# Designing a nanobody against inositol monophosphatase

Target, inositol monophosphatase: MDRAISHDPLVLLARRAAAAGAEVLARRDESKFNTNEKSAAGDWVTDFDRAAEEAIRATIVTTRPNDELTGEEYPSDRPANPSGLRWSIDPLDGTTNFVRNIAYYCSSVAACEKTEDGIERWVAAAIVAPALHVEYFAGRGLGAWKQDLHTGKITQLHGPADTEARILATGFGYDPERREFQASVLQEVIGDYVNVRRLGSAALDLCLVAEGALDAYAEFGTREYDWAAGALIAEEAGTLVGRPVGYPGWQYAGLVDSSKLPMPE

Starting nanobody, numbered sequentially: EVQLVESGGGVVQPGRSLRLSCAASGFLFEIYPMHWVRQAPGKGLEWIGNIDAFGDTNYNPSLKSLVTISRDDSTNTLYLQMNSLRAEDTAIYYCARLVDIRNGREYWGKGTLVTVSS

In silico complex, binder last:
């Protein structure tokens, strides 16, 4: 069956680029990378992070040499003849999970265009979690989708059902003052939910909201590359999405009362 | 420290073949995409192609039929095979680990000169 998203050039490129990053991350499970001969220095995780971003960048630039790239490991670049399209790249979301070999980490890629009014409009997104064997992807106006990478099965995503038994996902920053603020907000909102998850990847939490496995996600202080792809995927699944206006700010999706998400004083 | 050292350059007759090598050290070579770039006299940099960690290659379309990139992860070595060499292939050839082929955050070898001349 032929679906419009299956032929969208930007979605196809996002998917290929995210897969290229995830293939690098998947190599952590090879025995030669888990031995002390190769990984004895503390720098091996940095190599995976950088190599995944370099693989993503190479994939995009080979096809679209005039697109702008922004990412976690490398600062933004702008080509001499910019196309008007910009990619936001997170080569490894869930770094602590990656270090600890907890399967919840991914590569995340999103493209946006700037309208004549200067508004950024997200148009394509893909997230690949190699250890979970799953891909999430979306295009503006084309829906949100999940692929099981073992079977190739693709399923459209429709967000959480409206329920009283709601699960909230969130995350915490590395700065102690940031964590203290995040914990204080969690204390105020936790009564609206039956449980909380702190799973370790903002990108994947947004995908789980998109597929209805989580009812809500809210996190303060994430960077654009953490939320850009997941926010479009959740939005195209039909969920409510909030994007930060500046940094730091709140990102959220799903069954969230955003009036309860304050800014720190 | 990242190091990239090219070898195999020299003077070669038109129509002949040449294989360049690049010895890499100071990073986990086997997980990075690697690139070949050249610069002909008085010209800008020209990207030749790349190879990813799994051996998949991409080439500058104008050079695709003339070059082959390969890698040996057991020896941390990148290769460029060039065939049917022409005078316009005279250039300094660089191996590189590139953030972006268009700009700045990158590691380059010193280059190896290839001169195609009868």
């Amino acid at each position: 069956m032929d679906r419009a998203i299956s032929h969208d050039p930007l979605v196809l490129l996002a998917r290929r680029a995210a897969a290229a990053g995830a293939e690098v991350l998947a190599r952590r499970d090879e025995s030669k990378f888990n031995t002390n001969e190769k990984s004895a220095a503390g720098d091996w995780v940095t190599d995976f992070d950088r190599a995944a971003e370099e693989a993503i960048r190479a994939t995009i630039v080979t096809t679209r040499p005039n697109d702008e790239l922004t990412g976690e490991e490398y600062p933004s670049d702008r080509p001499a003849n910019p196309s008007g399209l910009r990619w936001s790249i997170d080569p490894l979301d869930g770094t602590t999970n990656f270090v600890r070999n907890i399967a919840y980490y991914c590569s995340s890629v999103a493209a946006c265009e700037k309208t004549e009014d200067g508004i950024e409009r997200w148009v394509a997104a893909a997230i690949v979690a190699p250890a979970l064997h799953v891909e999430y992807f979306a295009g503006r106006g084309l829906g949100a989708w999940k692929q099981d990478l073992h079977t190739g099965k693709i399923t459209q995503l429709h967000g959480p059902a409206d329920t009283e038994a709601r699960i909230l996902a969130t995350g915490f920053g590395y700065d102690p003052e940031r964590r203290e603020f995040q914990a204080s907000v969690l204390q105020e909102v936790i009564g609206d939910y039956v449980n909380v998850r702190r799973l370790g990847s903002a990108a994947l939490d947004l995908c789980l909201v998109a597929e209805g496995a989580l009812d809500a996600y809210a996190e303060f202080g994430t960077r654009e590359y953490d939320w850009a792809a997941g926010a479009l995927i959740a939005e195209e699944a039909g969920t409510l999405v909030g994007r930060p206006v500046g940094y730091p700010g709140w990102q959220y999706a799903g069954l969230v009362d955003s009036s309860k998400l304050p800014m720190p004083e | 420290e990242v190091q990239l050292v090219e070898s195999g350059g020299g003077v070669v007759q038109p129509g002949r073949s040449l294989r360049l090598s690049c010895a890499a050290s100071g990073f986990l070579f086997e997980i990075y995409p690697m690139h070949w770039v050249r610069q002909a006299p008085g010209k800008g940099l020209e990207w030749i192609g790349n190879i990813d960690a799994f051996g998949d290659t991409n080439y500058n379309p104008s050079l695709k039929s003339l070059v082959t990139i390969s890698r040996d992860d057991s020896t941390n070595t990148l290769y460029l095979q060039m065939n049917s060499l022409r005078a316009e292939d005279t250039a300094i050839y660089y191996c590189a680990r590139l953030v972006d082929i268009r700009n700045g955050r990158e590691y380059w070898g010193k280059g190896t000169l290839v001169t195609v001349s009868s």

All structures and effects on binding here are computed predictions, presumably reasonable but not measured.

## 1. Tyr32His

The binder's Tyr32, in CDR1, hydrogen-bonds to the side chain and backbone of target Asp47 and rests against Asp47, Arg50, Ala51 and Glu54. Does Tyr32His help or hurt?

Result: It hurts predicted binding greatly, and the starting sequence remains the working design. The candidate has no reliable placement on the target. Histidine is probably too short to reproduce tyrosine's combination of packing and hydrogen bonds.

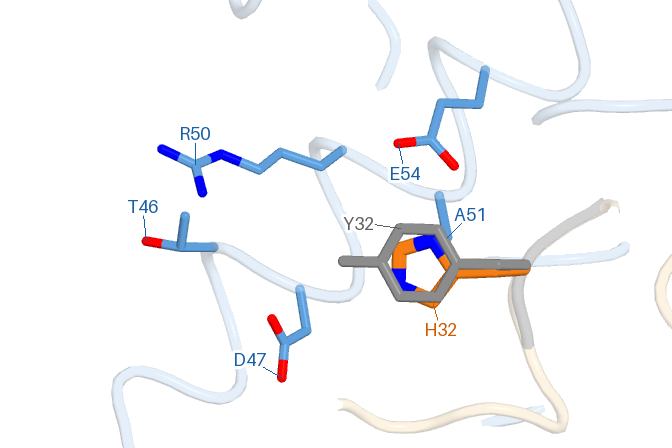
Tyr32His, with the old side chain gray, the new one orange, and target residues including Asp47, Arg50 and Glu54 blue. The close-ups each come from a single predicted structure, whose polar contacts are dashed; the text follows the consensus of the predictions, so the two can differ.

## 2. Ile31Leu

Ile31 in CDR1 nestles among target Arg27, Phe33, Asp47, Phe48 and Ala51. Does Ile31Leu improve binding over the working design?

Result: No, predicted binding declines sharply, and Ile31 stays. No trustworthy bound arrangement emerges. Leucine matches isoleucine in size but branches farther from the backbone, so this largely hydrophobic pocket seems sensitive to shape.

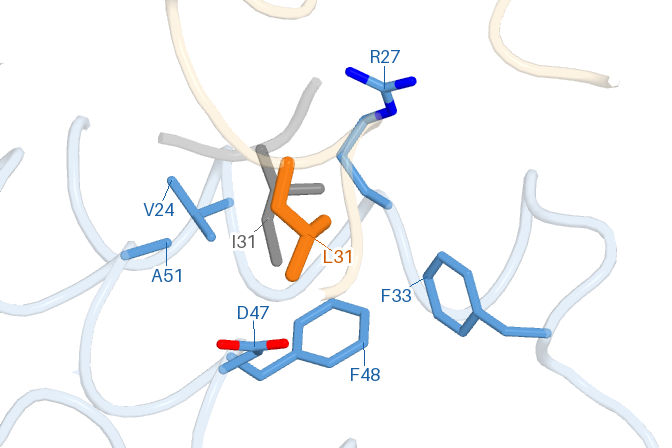
Ile31Leu beside target Arg27, Phe33, Phe48 and Ala51.

## 3. Ile31Phe

Imagine a candidate differing from the working design only by Ile31Phe, which puts a ring where isoleucine touches target Phe33 and Phe48. How would its affinity compare?

Result: Its expected affinity is far lower, so it is dropped. Its position on the target is uncertain, but a rigid ring may fit poorly in the space isoleucine occupies, even with aromatic neighbours.

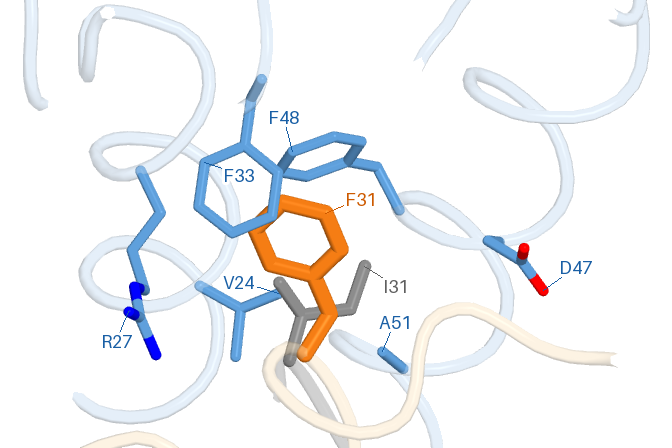
Ile31Phe overlaid on the earlier design's pose, near target Phe33, Asp47 and Phe48.

## 4. Arg102Trp

Arg102 in CDR3 lies against target Val61 and Pro65, hydrogen-bonds to the backbone of Pro65 and Asp67, and forms a salt bridge with Asp77. Is binding gained or reduced with Arg102Trp?

Result: Modelled binding is greatly reduced, and Arg102 is retained. The complex is too uncertain for new contacts to be assigned. Tryptophan is bulky and has only one side-chain donor, so it likely cannot replace arginine's hydrogen bonds to this target loop.

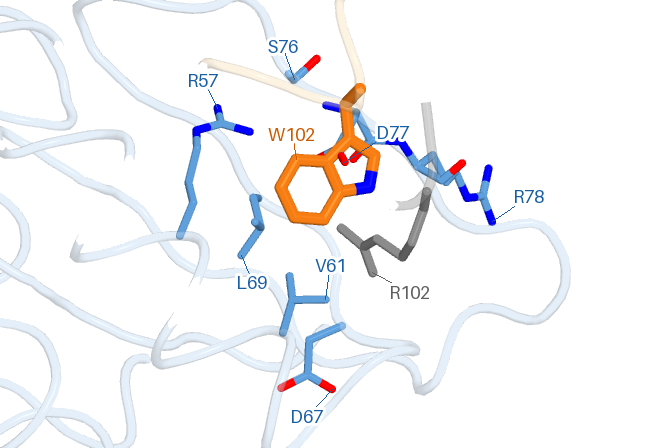
Arg102Trp overlaid on the earlier design's pose, near target Val61, Asp67 and Asp77.

## 5. Ala53Ser

Ala53 in CDR2 uses its backbone to hydrogen-bond to target Arg27. Should Ala53Ser go into the affinity-maturation round?

Result: Yes, it is predicted to boost binding and joins the working design. Ser53 keeps the same bond. Elsewhere, binder Glu30 gains contact with target Arg27, while binder Arg105 loses contact with target Pro75. The new hydroxyl has no evident target partner, so the contacts do not clearly explain the gain.

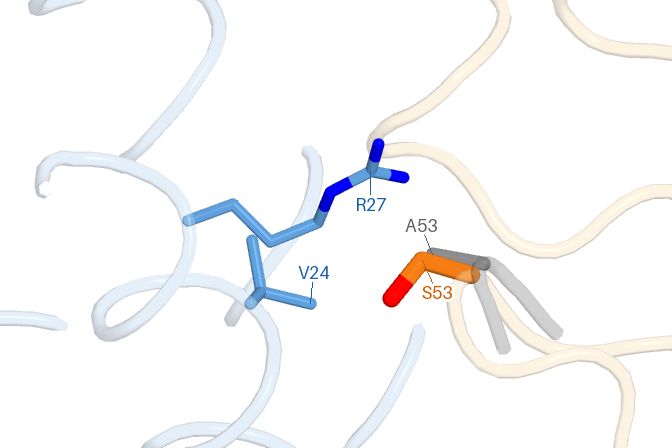
Ala53Ser beside target Val24 and Arg27.

## 6. Pro33Ile and Phe54Leu

Pro33 in CDR1 touches target Glu54 and Ala55, while Phe54 in CDR2 leans on target Glu23 and Arg27. Does combining Pro33Ile with Phe54Leu help or hurt?

Result: It helps predicted binding, and both substitutions are carried forward. Ile33 touches only target Glu54, and Leu54 only target Glu23. Binder Arg97 also stops packing against target Glu54. These thinner contacts do not account for the improvement, and neither substitution can be credited alone.

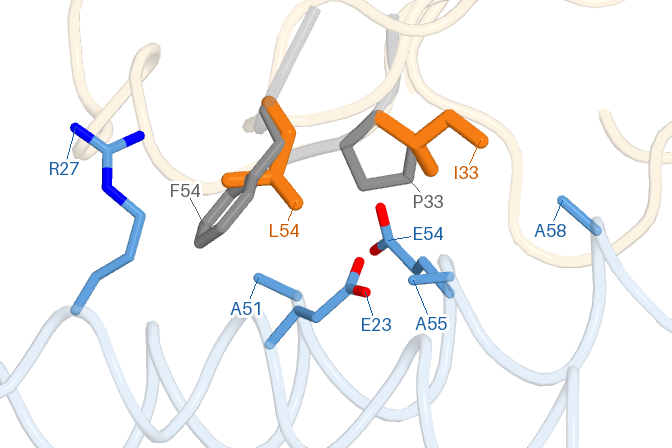
Pro33Ile and Phe54Leu with target Glu23, Arg27, Glu54 and Ala55.

## 7. Glu30Gln

The binder's Glu30, in CDR1, touches target Arg27, Lys32 and Phe33, forming a salt bridge to Lys32 and a hydrogen bond from its own backbone to Arg27. Does Glu30Gln improve binding over the working design?

Result: No, computed binding is on a par, and Glu30 stays. Gln30 keeps only the backbone bond, which suggests that the exchange costs little because the salt bridge and side-chain packing are dispensable.

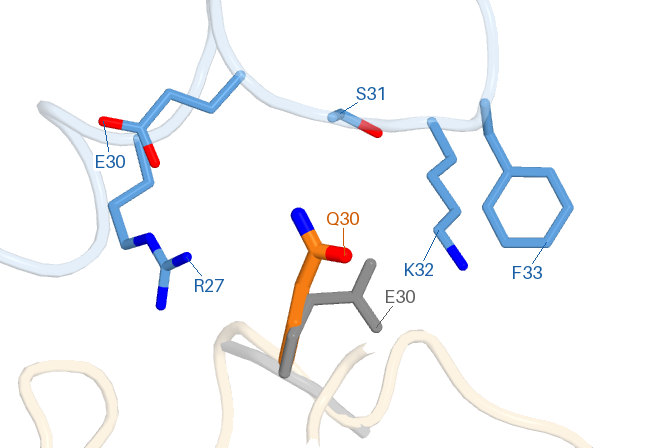
Binder substitution Glu30Gln near target Arg27, Lys32 and Phe33.

## 8. Tyr32Phe and Val99Gly

Binder Tyr32 hydrogen-bonds to target Asp47, and Val99 in CDR3 contacts target Arg57 and Tyr74. Imagine the working design with Tyr32Phe and Val99Gly. How would its affinity compare?

Result: Predicted affinity is lower, and neither substitution is kept. Phe32 preserves the ring's packing but loses the hydrogen bonds, while Gly99 only grazes the target. Gains elsewhere, including a backbone hydrogen bond from binder Leu28 to target Asp47, do not compensate. The missing hydroxyl, the lost valine packing or both could be responsible.

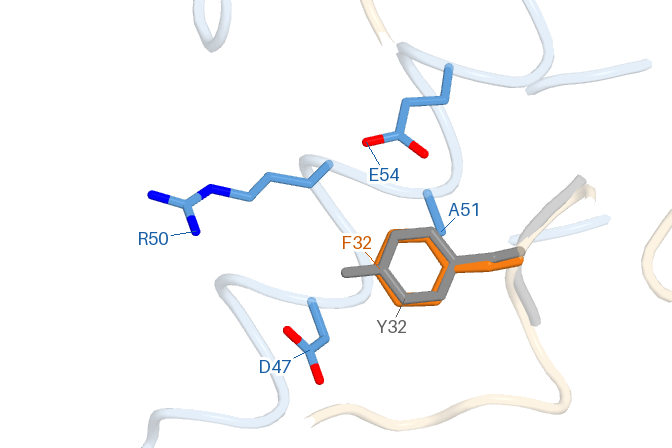
Tyr32Phe with target Asp47, Arg50, Ala51 and Glu54.

## 9. Ile101Met and Glu106Gly

In CDR3, Ile101 rests on target Val61, and Glu106 has no lasting contact with the target. Is binding gained or reduced with Ile101Met plus Glu106Gly?

Result: Binding is predicted to gain, and both enter the working design. Met101 still touches Val61, and Gly106 still lacks a steady partner. Binder Arg97 and Arg105 regain packing against target Glu54 and Pro75, respectively, while the salt bridges from binder Glu30 to target Lys32 and binder Arg102 to target Asp77 disappear. Removing a negative charge may suit this acidic surface, but the candidate does not separate the two substitutions.

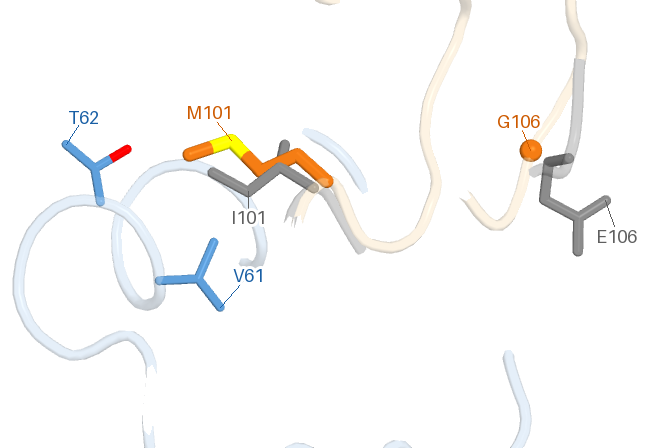
Ile101Met and Glu106Gly with target Val61 and Thr62.

## 10. Leu54Asp and Arg102Gly

Binder Leu54 touches target Glu23. Binder Arg102 contacts target Val61 and Pro65 and bonds to the backbone of Pro65 and Asp67. Should Leu54Asp with Arg102Gly go into affinity maturation?

Result: No, the pair is expected to undermine binding and is set aside. Asp54 forms a salt bridge with target Arg27 but sits near the negative charge of Glu23. Gly102 loses the loop hydrogen bonds and scarcely reaches Val61. That loss is a plausible cause, consistent with Arg102Trp, though charge repulsion may contribute.

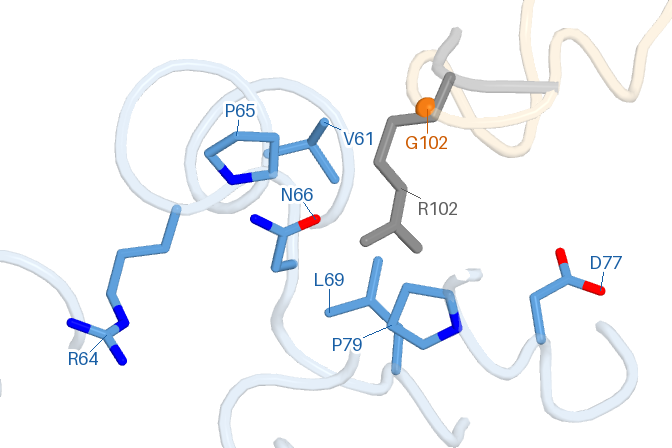
Arg102Gly near target Val61, Pro65 and Asp77.

## 11. Tyr32Glu and Ile33Gln

Binder Tyr32 lies along the target helix from Asp47 to Glu54, and neighbouring Ile33 also touches Glu54. Does Tyr32Glu together with Ile33Gln help or hurt?

Result: It hurts modelled binding severely, so the working design stands. Glu32 packs only against target Ala51 and brings a like charge near Glu54, while Gln33 merely brushes target Ala55 and Ala58. Binder Asn103 also loses its hydrogen bond to target Asp77. Trading a ring for an acid beside acidic residues is probably costly, although Gln33 may share the blame.

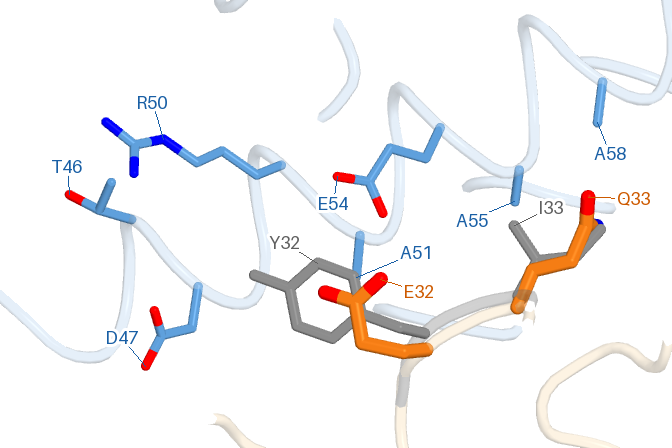
Tyr32Glu and Ile33Gln with target Asp47, Ala51, Glu54 and Ala58.

## 12. Ile31Trp

Binder Ile31 now sits against target Asp47, Phe48 and Ala51. Does Ile31Trp improve binding over the working design?

Result: No, predicted binding falls steeply, and isoleucine remains. Trp31 touches target Arg27, Phe33, Asp47 and Phe48 but loses Ala51, and binder Leu28 loses contact with target Phe33. As with leucine and phenylalanine, the likely problem is shape: reaching more neighbours need not mean fitting better.

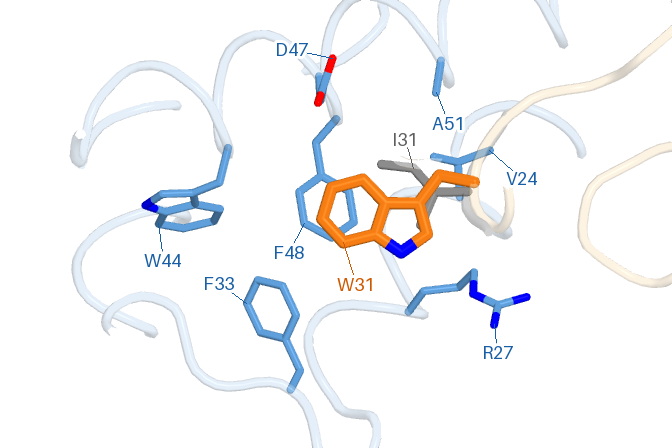
Ile31Trp among target Arg27, Phe33, Asp47 and Phe48.

## 13. Met101Ile and Arg105Ser

In CDR3, Met101 contacts target Val61, while Arg105 touches target Pro75 and forms a salt bridge with Asp77. Imagine a candidate with Met101Ile and Arg105Ser. How would its affinity compare?

Result: Expected affinity is roughly unchanged, and neither substitution is adopted. Ile101 keeps the Val61 contact, Ser105 makes no stable contact, and binder Val99 loses target Arg57. Unless the effects cancel, neither replaced side chain is crucial, which hints that Glu106Gly mattered in candidate 9.

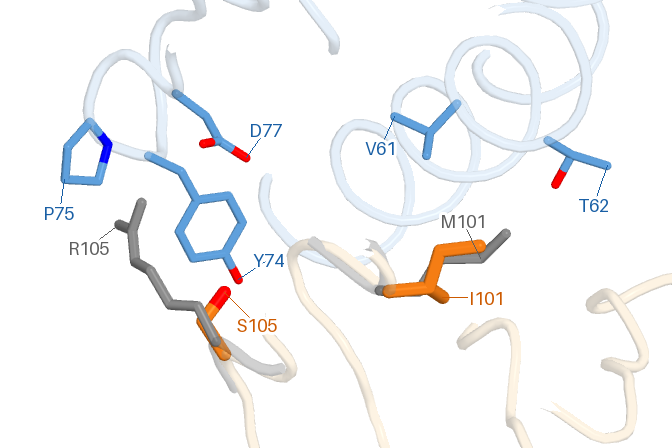
Met101Ile and Arg105Ser with target Val61, Pro75 and Asp77.

## 14. Arg105Gly

Arg105Gly removes the binder side chain that meets target Pro75 and Asp77. Is binding gained or reduced?

Result: Neither; predicted binding is about the same, and Arg105 stays. Gly105 has no persistent target contact, but binder Arg102 regains its salt bridge with target Asp77, and binder Ile33 picks up target Ala55. These may compensate, or Arg105 may simply contribute little.

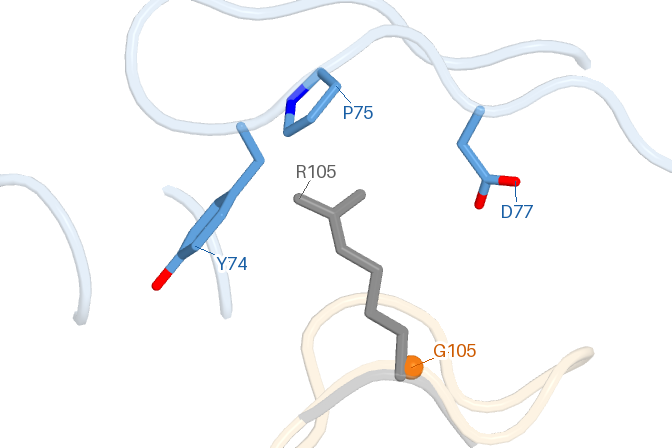
Arg105Gly near target Tyr74, Pro75 and Asp77.

## What the predictions favor

The best design is candidate 9, carrying Pro33Ile, Ala53Ser, Phe54Leu, Ile101Met and Glu106Gly. Its interface is confidently modelled, and its predicted binding is far better than the starting nanobody's.

Final sequence: EVQLVESGGGVVQPGRSLRLSCAASGFLFEIYIMHWVRQAPGKGLEWIGNIDSLGDTNYNPSLKSLVTISRDDSTNTLYLQMNSLRAEDTAIYYCARLVDMRNGRGYWGKGTLVTVSS

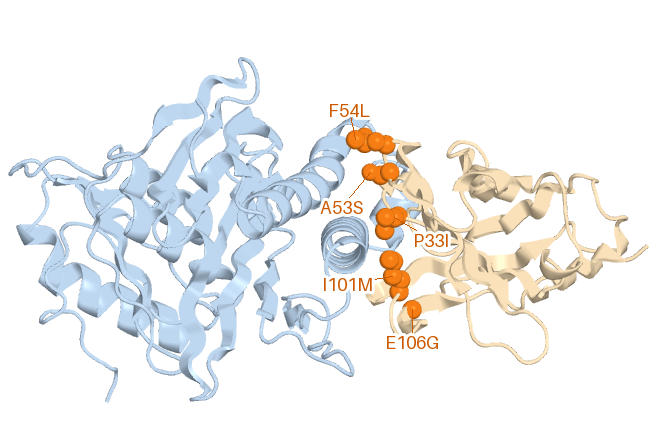
The whole final complex, with the target pale blue, the binder pale orange and side chains that differ from the start as orange spheres.

The predictions favor three binder anchors: isoleucine at 31, fitted against target Phe48 and Ala51; tyrosine at 32, with its ring on the helix and its hydroxyl at target Asp47; and arginine at 102, hydrogen-bonding to the target backbone at Pro65 and Asp67.

Around these, they favor binder Ser53, Ile33 paired with Leu54, and Met101 paired with Gly106. The salt bridges from binder positions 30 and 105 appear optional. The changes to avoid are different branching or aromatic bulk at 31 and any replacement that gives up the hydrogen bonds at 32 or 102. New acidic side chains beside target Glu23 or Glu54 also look unfavorable, though that evidence comes only from paired substitutions.